Side-chain replacements in a minibinder against a dioxygenase ferredoxin

The target was the ferredoxin subunit of the bifunctional 3-phenylpropionate/cinnamic acid dioxygenase from Actinomycetes.

Target sequence: MHKACPLSELAPGEALRLDTTPPIAVFHTEEGELFALDDTCTHQDASLADGWVEDCWVECPLHASRFDLRTGAVDAPPAKLPIRSHAVTVIDGDIMITESKDAPNLPPGLTMASTPTPAPRSTS

The starting design was a helical minibinder of 86 residues: SLREPMRDFYRRFRPIKERALERAGRGDGYDFTSADLDEIARNALEMAEAAGGNGEELIRRAKDALREQLSPDEFAEFERRLEALQ

Computed backbone of the complex, before any changes:
């Protein structure tokens, strides 16, 4: 079980990224619901916490793949594989995450052990 | 920042993408019409203008995203329409 943050620090309409392996995105919807998915889009290496939420969907910022926040099911391509959904509870005012036991669906060329592509982190 | 203009571009792209997906019939690809490609090009330019001094970078990011989703012929037509509007 991971502590994400105090509920008071994640306003409705906001998302955050946990530095788990793989990272987990936590969403607080405008409707007041909390959801958690793996942060890495199943299509390519992009953060869903940086995406856009409407209703119970999140849209990836890179290619606009769309995932159901409740289940992790793919709603719209280019992603084809579901993303893991995690249990979210609030305990003593803190958002707590229980990670799924399923194996994550990482995008092609990305593994939990390495990121072999050159990282342009210092030149952009 | 390009975050907000890219968000607006994708919000306009979403209904076009949904129709193109339905035209394909199997959910395994897209079938973009010439009218879709024209609309996508207009949306990209509008959001590039909203991006101000970052407009060229927005266009580059939009092209990168579209290259993953449009066929080579569709992408070429999109680029022709984009240039014609500038």
């Amino acid at each position: 079980m991971h502590k994400a943050c105090p509920l008071s620090e994640l306003a409705p309409g906001e998302a955050l990224r946990l530095d788990t392996t793989p990272p987990i995105a936590v969403f607080h919807t405008e409707e007041g619901e909390l959801f958690a998915l793996d942060d890495t889009c199943t299509h390519q290496d992009a953060s869903l916490a940086d995406g856009w939420v409407e209703d119970c969907w999140v849209e990836c910022p890179l290619h606009a793949s769309r995932f159901d926040l409740r289940t992790g099911a793919v709603d719209a391509p280019p992603a084809k594989l579901p993303i893991r959904s995690h249990a979210v509870t609030v305990i003593d005012g803190d958002i707590m995450i229980t990670e799924s036991k399923d194996a994550p669906n990482l995008p092609p060329g990305l593994t939990m052990a390495s990121t072999p592509t050159p990282a342009p982190r210092s030149t952009s | 920042s390009l975050r907000e203009p890219m968000r607006d571009f994708y919000r306009r792209f979403r209904p076009i993408k949904e129709r193109a997906l339905e035209r394909a019939g199997r959910g395994d690809g897209y079938d973009f019409t010439s009218a879709d490609l024209d609309e996508i090009a207009r949306n990209a330019l509008e959001m590039a203008e909203a991006a101000g001094g970052n407009g060229e970078e927005l266009i580059r990011r939009a092209k990168d995203a579209l290259r993953e989703q449009l066929s080579p012929d569709e992408f070429a037509e999109f680029e022709r329409r984009l240039e014609a509007l500038q």

The site on the target combined strand residues, including W52, E54, W57, E59 and R66, with loops around H43, P61 to H63, and D75 to K80. All structures and binding outcomes described here were estimated by computation, and none was measured. Each mutant was made from, and compared with, the best design up to that point, called the parent sequence.

The first mutant, G29T with E83A, scored far above the starting design in silico. The start had no reliable bound model, and in the mutant neither T29, in a loop, nor A83, in helix 4, touched the target consistently, so contacts did not explain the gain. Both replacements entered the parent sequence.

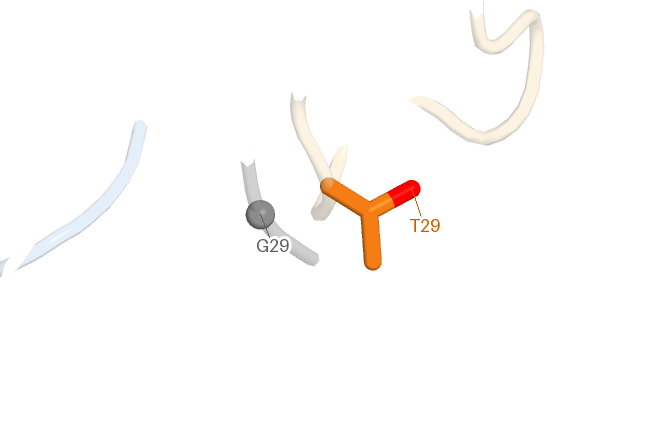
G29T has no target residue near enough to draw; in these close-ups, old side chains are gray, new ones orange and target residues blue. These views use one predicted model apiece and draw its polar contacts as dashes; the discussion ignores those that don't recur across predictions.

R3Y with Y30G was predicted to be strongly deleterious and was discarded. In helix 1, R3 had rested against target W52 and hydrogen-bonded to the backbone of target D50 and G51. Loop residue Y30 had both covered target P77 and bonded to its backbone. Tyrosine lacks arginine's charge and flexibility, and glycine has no side chain, so either change might explain why the mutant could not be placed reliably.

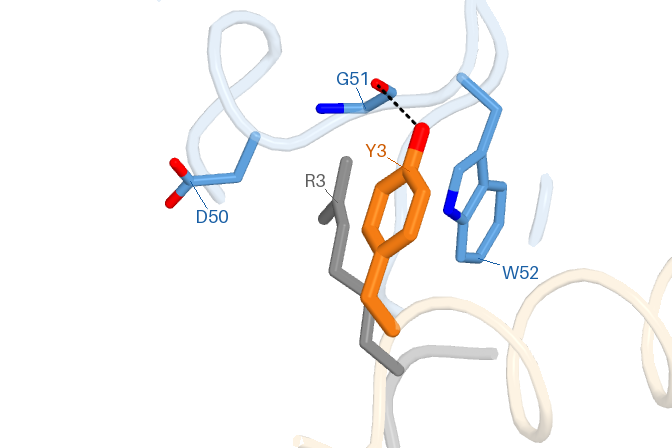
Binder R3Y beside target D50, G51 and W52.

L21S with Q69R scored far below the parent sequence, with no convincing complex. L21 in helix 1 had only grazed target A76, whereas Q69 in helix 3 had bonded to the backbone of target H63 and lain against target P78. Arginine may have been too long there, although serine could also have destabilized helix 1.

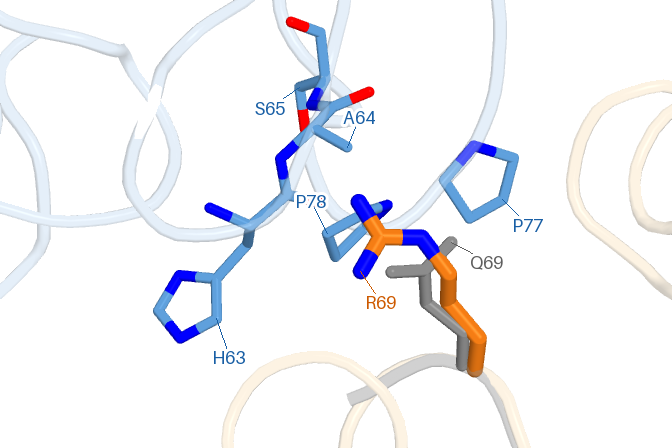
Binder Q69R, overlaid on the parent pose, near target H63, P77 and P78.

The combination of R14T, E18Q, E68Q and Q69R underperformed badly in silico and had no dependable pose. In helix 1, R14 had formed a salt bridge with target E59, while E18 had brushed target R66. In helix 3, E68 had hydrogen-bonded to target H43 and nestled against target H43, H63 and P78. With Q69 also changed, the loss could not be assigned to one position.

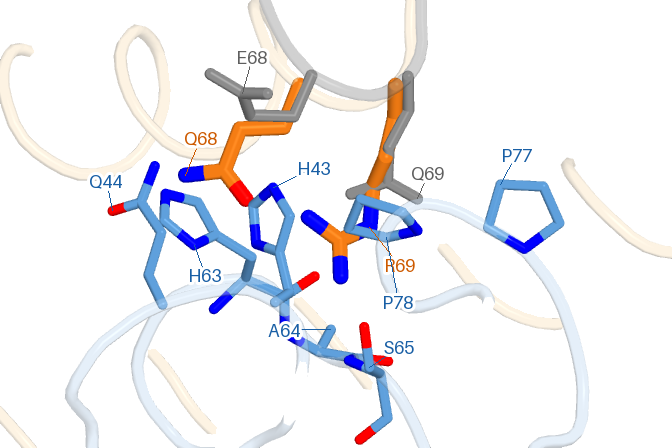
Binder E68Q and Q69R, overlaid on the parent pose, near target H43, H63 and P78.

R14M with E68Q was predicted to be severely deleterious, leaving the binding mode unresolved. These replacements roughly preserved shape but removed charge, suggesting that the R14 bridge to target E59, the E68 carboxylate beside the target histidines, or both, mattered.

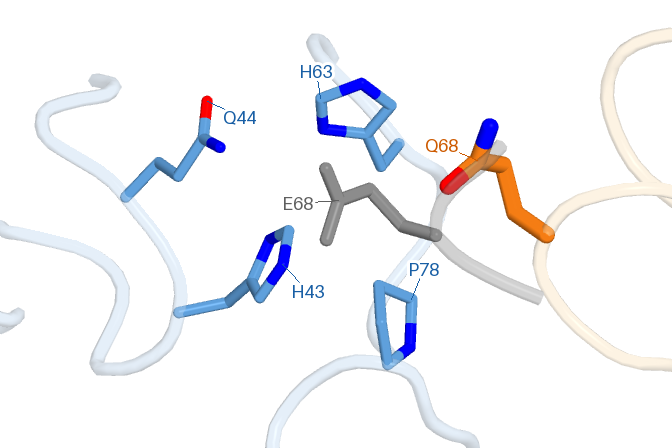
Binder E68Q with target H43, Q44, H63 and P78.

A mutant carrying R3M, R7M, R11V and E68W scored far below the parent sequence and could not be positioned with confidence. R3 and R7 had lain against target W52, and R11 had paired with target E54. Stripping positive charge from helix 1 probably suited this acidic surface poorly, and tryptophan may have crowded the target histidines.

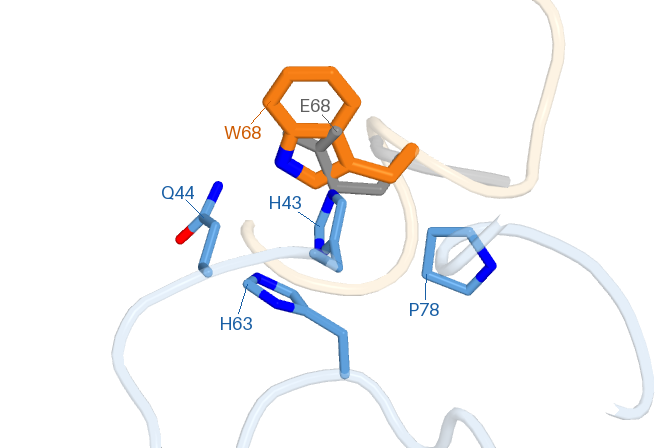
Binder E68W, overlaid on the parent pose, near target H43, H63 and P78.

Together, R3N, Y10W, R14V and Q69M greatly underperformed in silico, yielding no trustworthy complex. Y10 in helix 1 had fitted against target W52 and P61 to A64, bonding to the backbone of target P61 and L62. A larger ring might not have fitted, but the other replacements also removed side chains that made polar contacts.

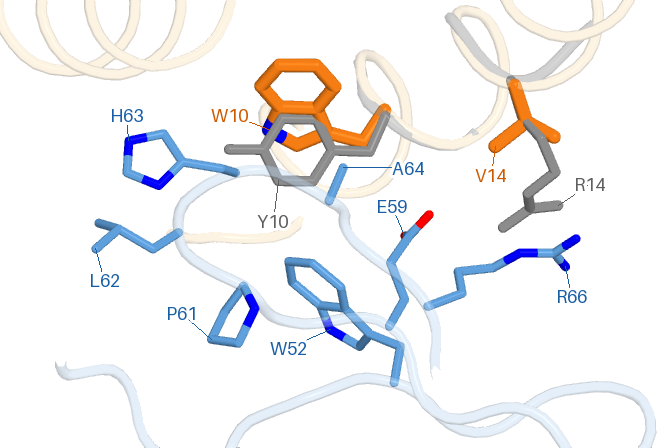
Binder Y10W and R14V, overlaid on the parent pose, near target W52, E59, P61 and R66.

M6S with Y30I was predicted to be highly deleterious, and no clear pose emerged. M6 in helix 1 had only skimmed target W52. Isoleucine lacks the ring and hydroxyl that Y30 had offered target P77, a plausible cause, though M6S may have contributed.

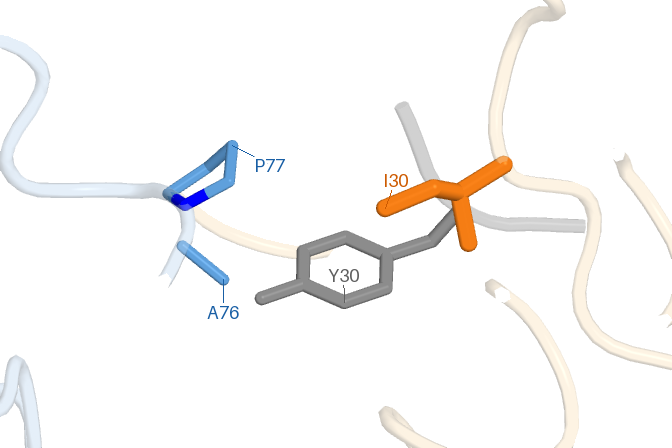
Binder Y30I, overlaid on the parent pose, beside target A76 and P77.

Y10W, D28Q, E68M and Q69R jointly scored far below the parent sequence, which still carried only G29T and E83A. Loop residue D28 had scarcely reached target P77. The loss of a reliable pose more likely came from positions 10, 68 and 69, which had all engaged target H63.

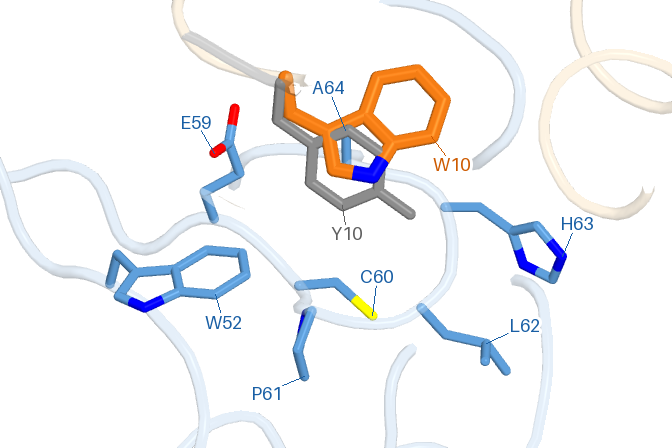
Binder Y10W, overlaid on the parent pose, near target W52 and E59 to A64.

Q69N alone outperformed the parent sequence by a wide margin in silico and was kept. Asparagine, one methylene shorter than glutamine, retained the hydrogen bond to the backbone of target H63 but no longer leaned on target P78. Elsewhere, binder R14 settled against target W57 and binder E18 gained a salt bridge with target R66, while binder R3 lost its bond to target G51. The shorter amide may have let the whole binder seat more favorably.

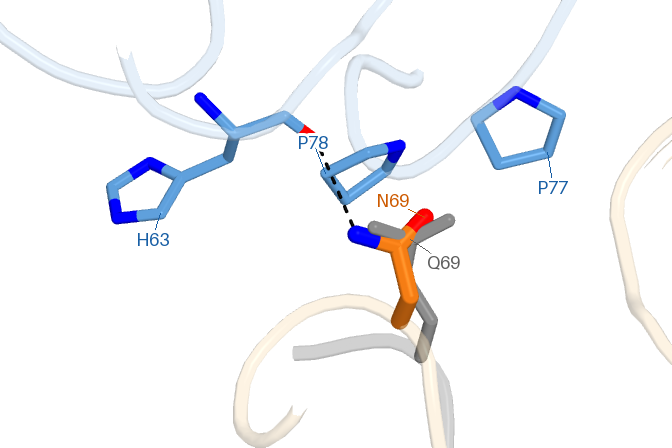
Binder Q69N with target H63, P77 and P78.

R7F with L21F scored far below this new parent sequence. F7 still met target W52, and F21 reached target A76 as well as P77, which L21 had already contacted. These contacts did not account for the drop, though lost charge or added bulk might have.

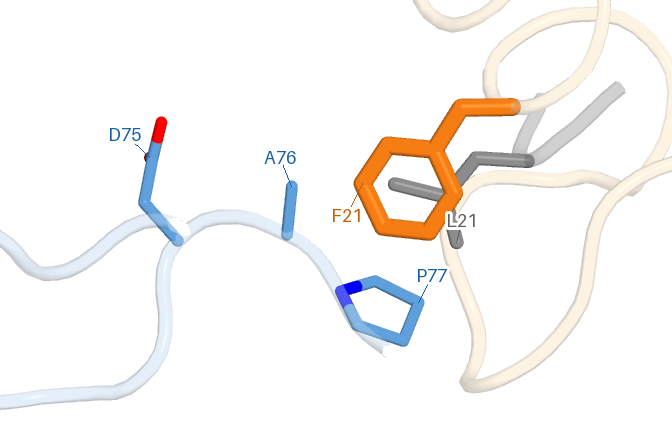
Binder L21F beside target D75, A76 and P77.

S1G was predicted to be deleterious and was not retained. Neither residue at the binder's N terminus held a lasting contact with the target, so the interface offered no explanation.

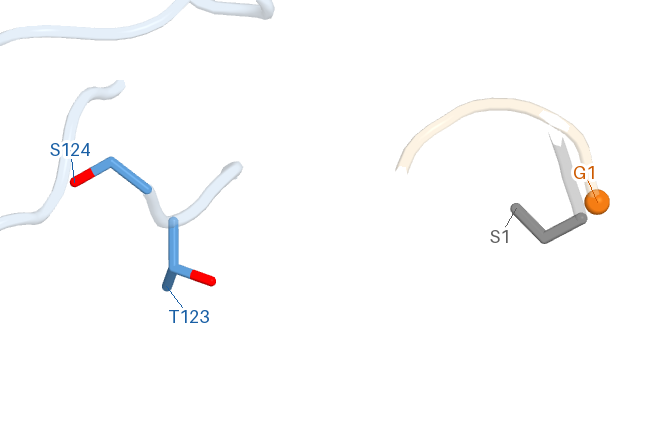
Binder S1G with target T123 and S124.

G53S was predicted to be essentially neutral, and the parent sequence stayed unchanged. Neither glycine nor serine at this binder loop position engaged the target steadily.

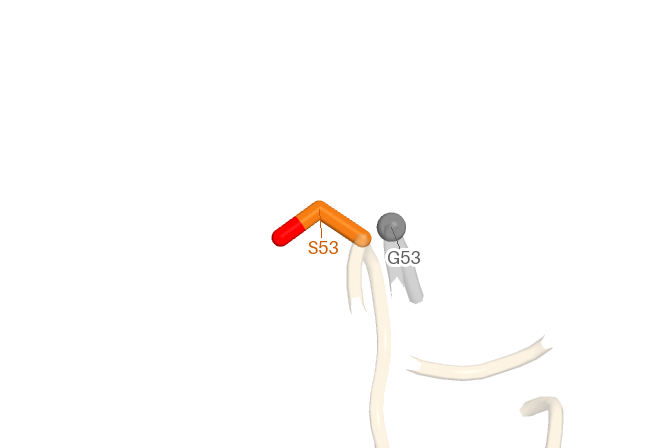
Binder G53S, with no target residue close enough to show.

R14I underperformed severely in silico, with no credible bound arrangement. In the parent sequence, R14 now formed salt bridges with target E54 and E59 and lay against target W57. Short, branched and uncharged, isoleucine could not replace those bridges. This single replacement suggested that arginine was valuable despite the like charge of nearby target R66, consistent with the earlier threonine, methionine and valine mutants.

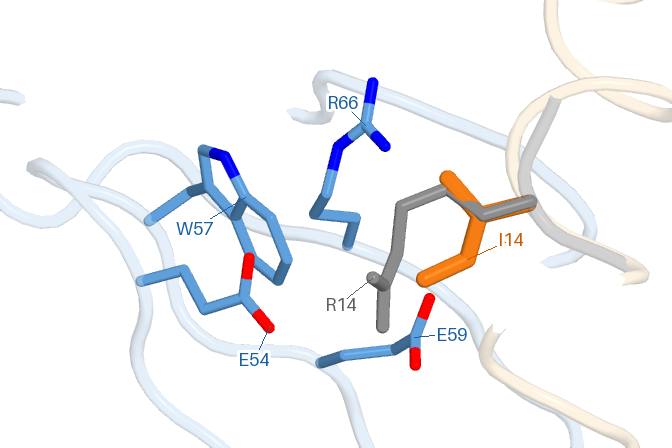
Binder R14I, overlaid on the parent pose, near target E54, W57, E59 and R66.

K17N, L21A, Y30D and E68H together scored far below the parent sequence and left the pose uncertain. K17 in helix 1 had hydrogen-bonded to the backbone of target A64 and P77, while L21 and Y30 had both pressed on that proline. Shorter side chains probably undid this grip, although losing the E68 carboxylate near target H43 could also have contributed.

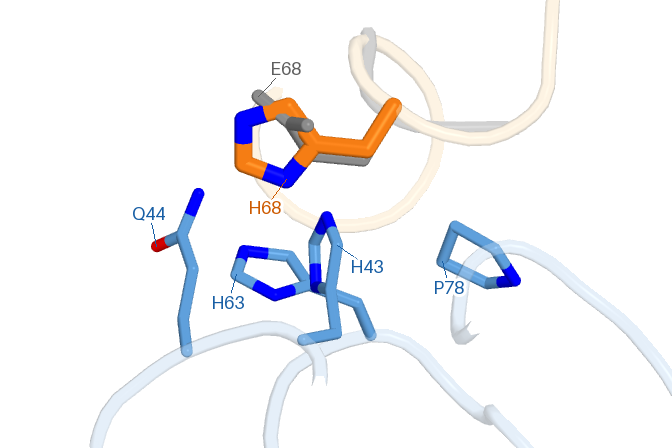
Binder E68H, overlaid on the parent pose, near target H43, H63 and P78.

The set Y10F, S34L, N43L and E79R was predicted to be beneficial and was carried forward. Lacking the hydroxyl, F10 gave up the backbone bonds to target P61 and L62. It kept its packing against target W52, E59, P61 and A64 and extended it to L62 and H63, while binder D28 gained contact with target K80. Positions 34 and 43 in helix 2 and 79 in helix 4 made no persistent target contact but could have stabilized the fold, so Y10F alone could not be credited.

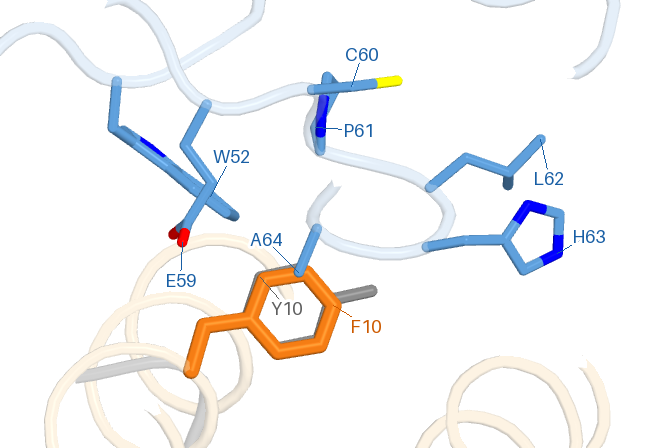
Binder Y10F with target W52 and E59 to A64.

M6R underperformed in silico and was dropped. Where methionine had lightly touched target W52, arginine bonded to the backbone of target P61. However, binder R61 lost its backbone bonds to target P61 and L62, and binder D28 left target K80. The new arginine may have displaced an existing one, costing more than it added.

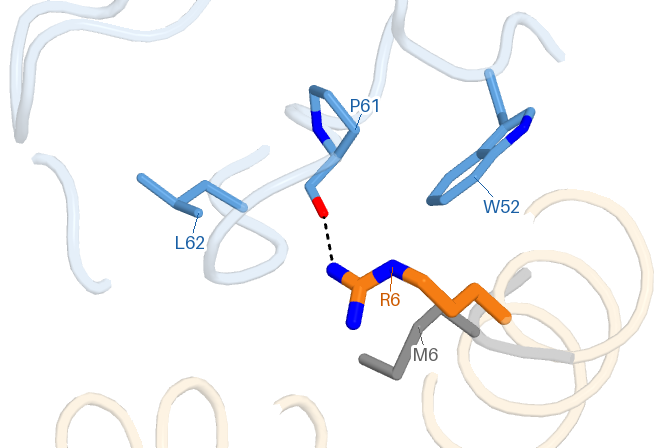
Binder M6R near target W52, P61 and L62.

The best design overall carried Y10F, G29T, S34L, N43L, Q69N, E79R and E83A. It scored far above the start and had a confidently predicted interface.

Final sequence: SLREPMRDFFRRFRPIKERALERAGRGDTYDFTLADLDEIARLALEMAEAAGGNGEELIRRAKDALRENLSPDEFAEFRRRLAALQ

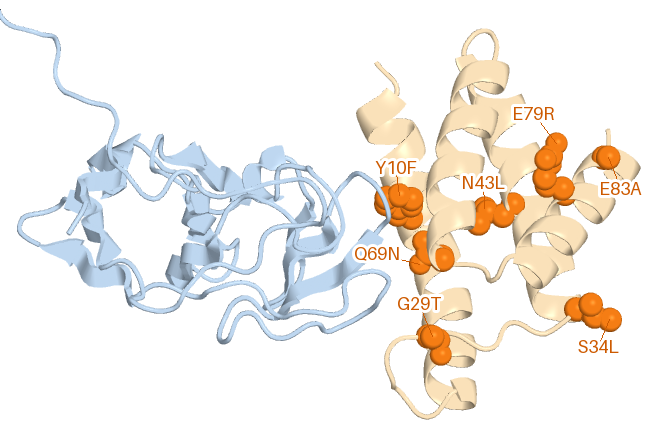
The final complex, with the target pale blue, the binder pale orange and side chains that differ from the start as orange spheres.

For this target, the predictions favored a binder helix 1 with phenylalanine at position 10 against target W52 and P61 to A64, arginines at 3 and 7 beside target W52, and complementary charges: R14 for target E54 and E59, and E18 for target R66. Around target P77, they favored the long hydrogen-bond donor K17, aliphatic L21 and aromatic Y30. On helix 3, the preferred model had R61 bonding to the backbone of target P61 and L62, small A65 against target H63, acidic E68 at target H43, and the short amide N69 at the backbone of target H63.

The evidence was clearest for R14 and N69, each tested by a single replacement, whereas most other preferences came from combined mutants or modelled contacts. The predictions argued against an uncharged residue at 14 or an extra arginine at 6 and, less directly, against tryptophan at 10, long side chains at 69, and giving up Y30 or E68.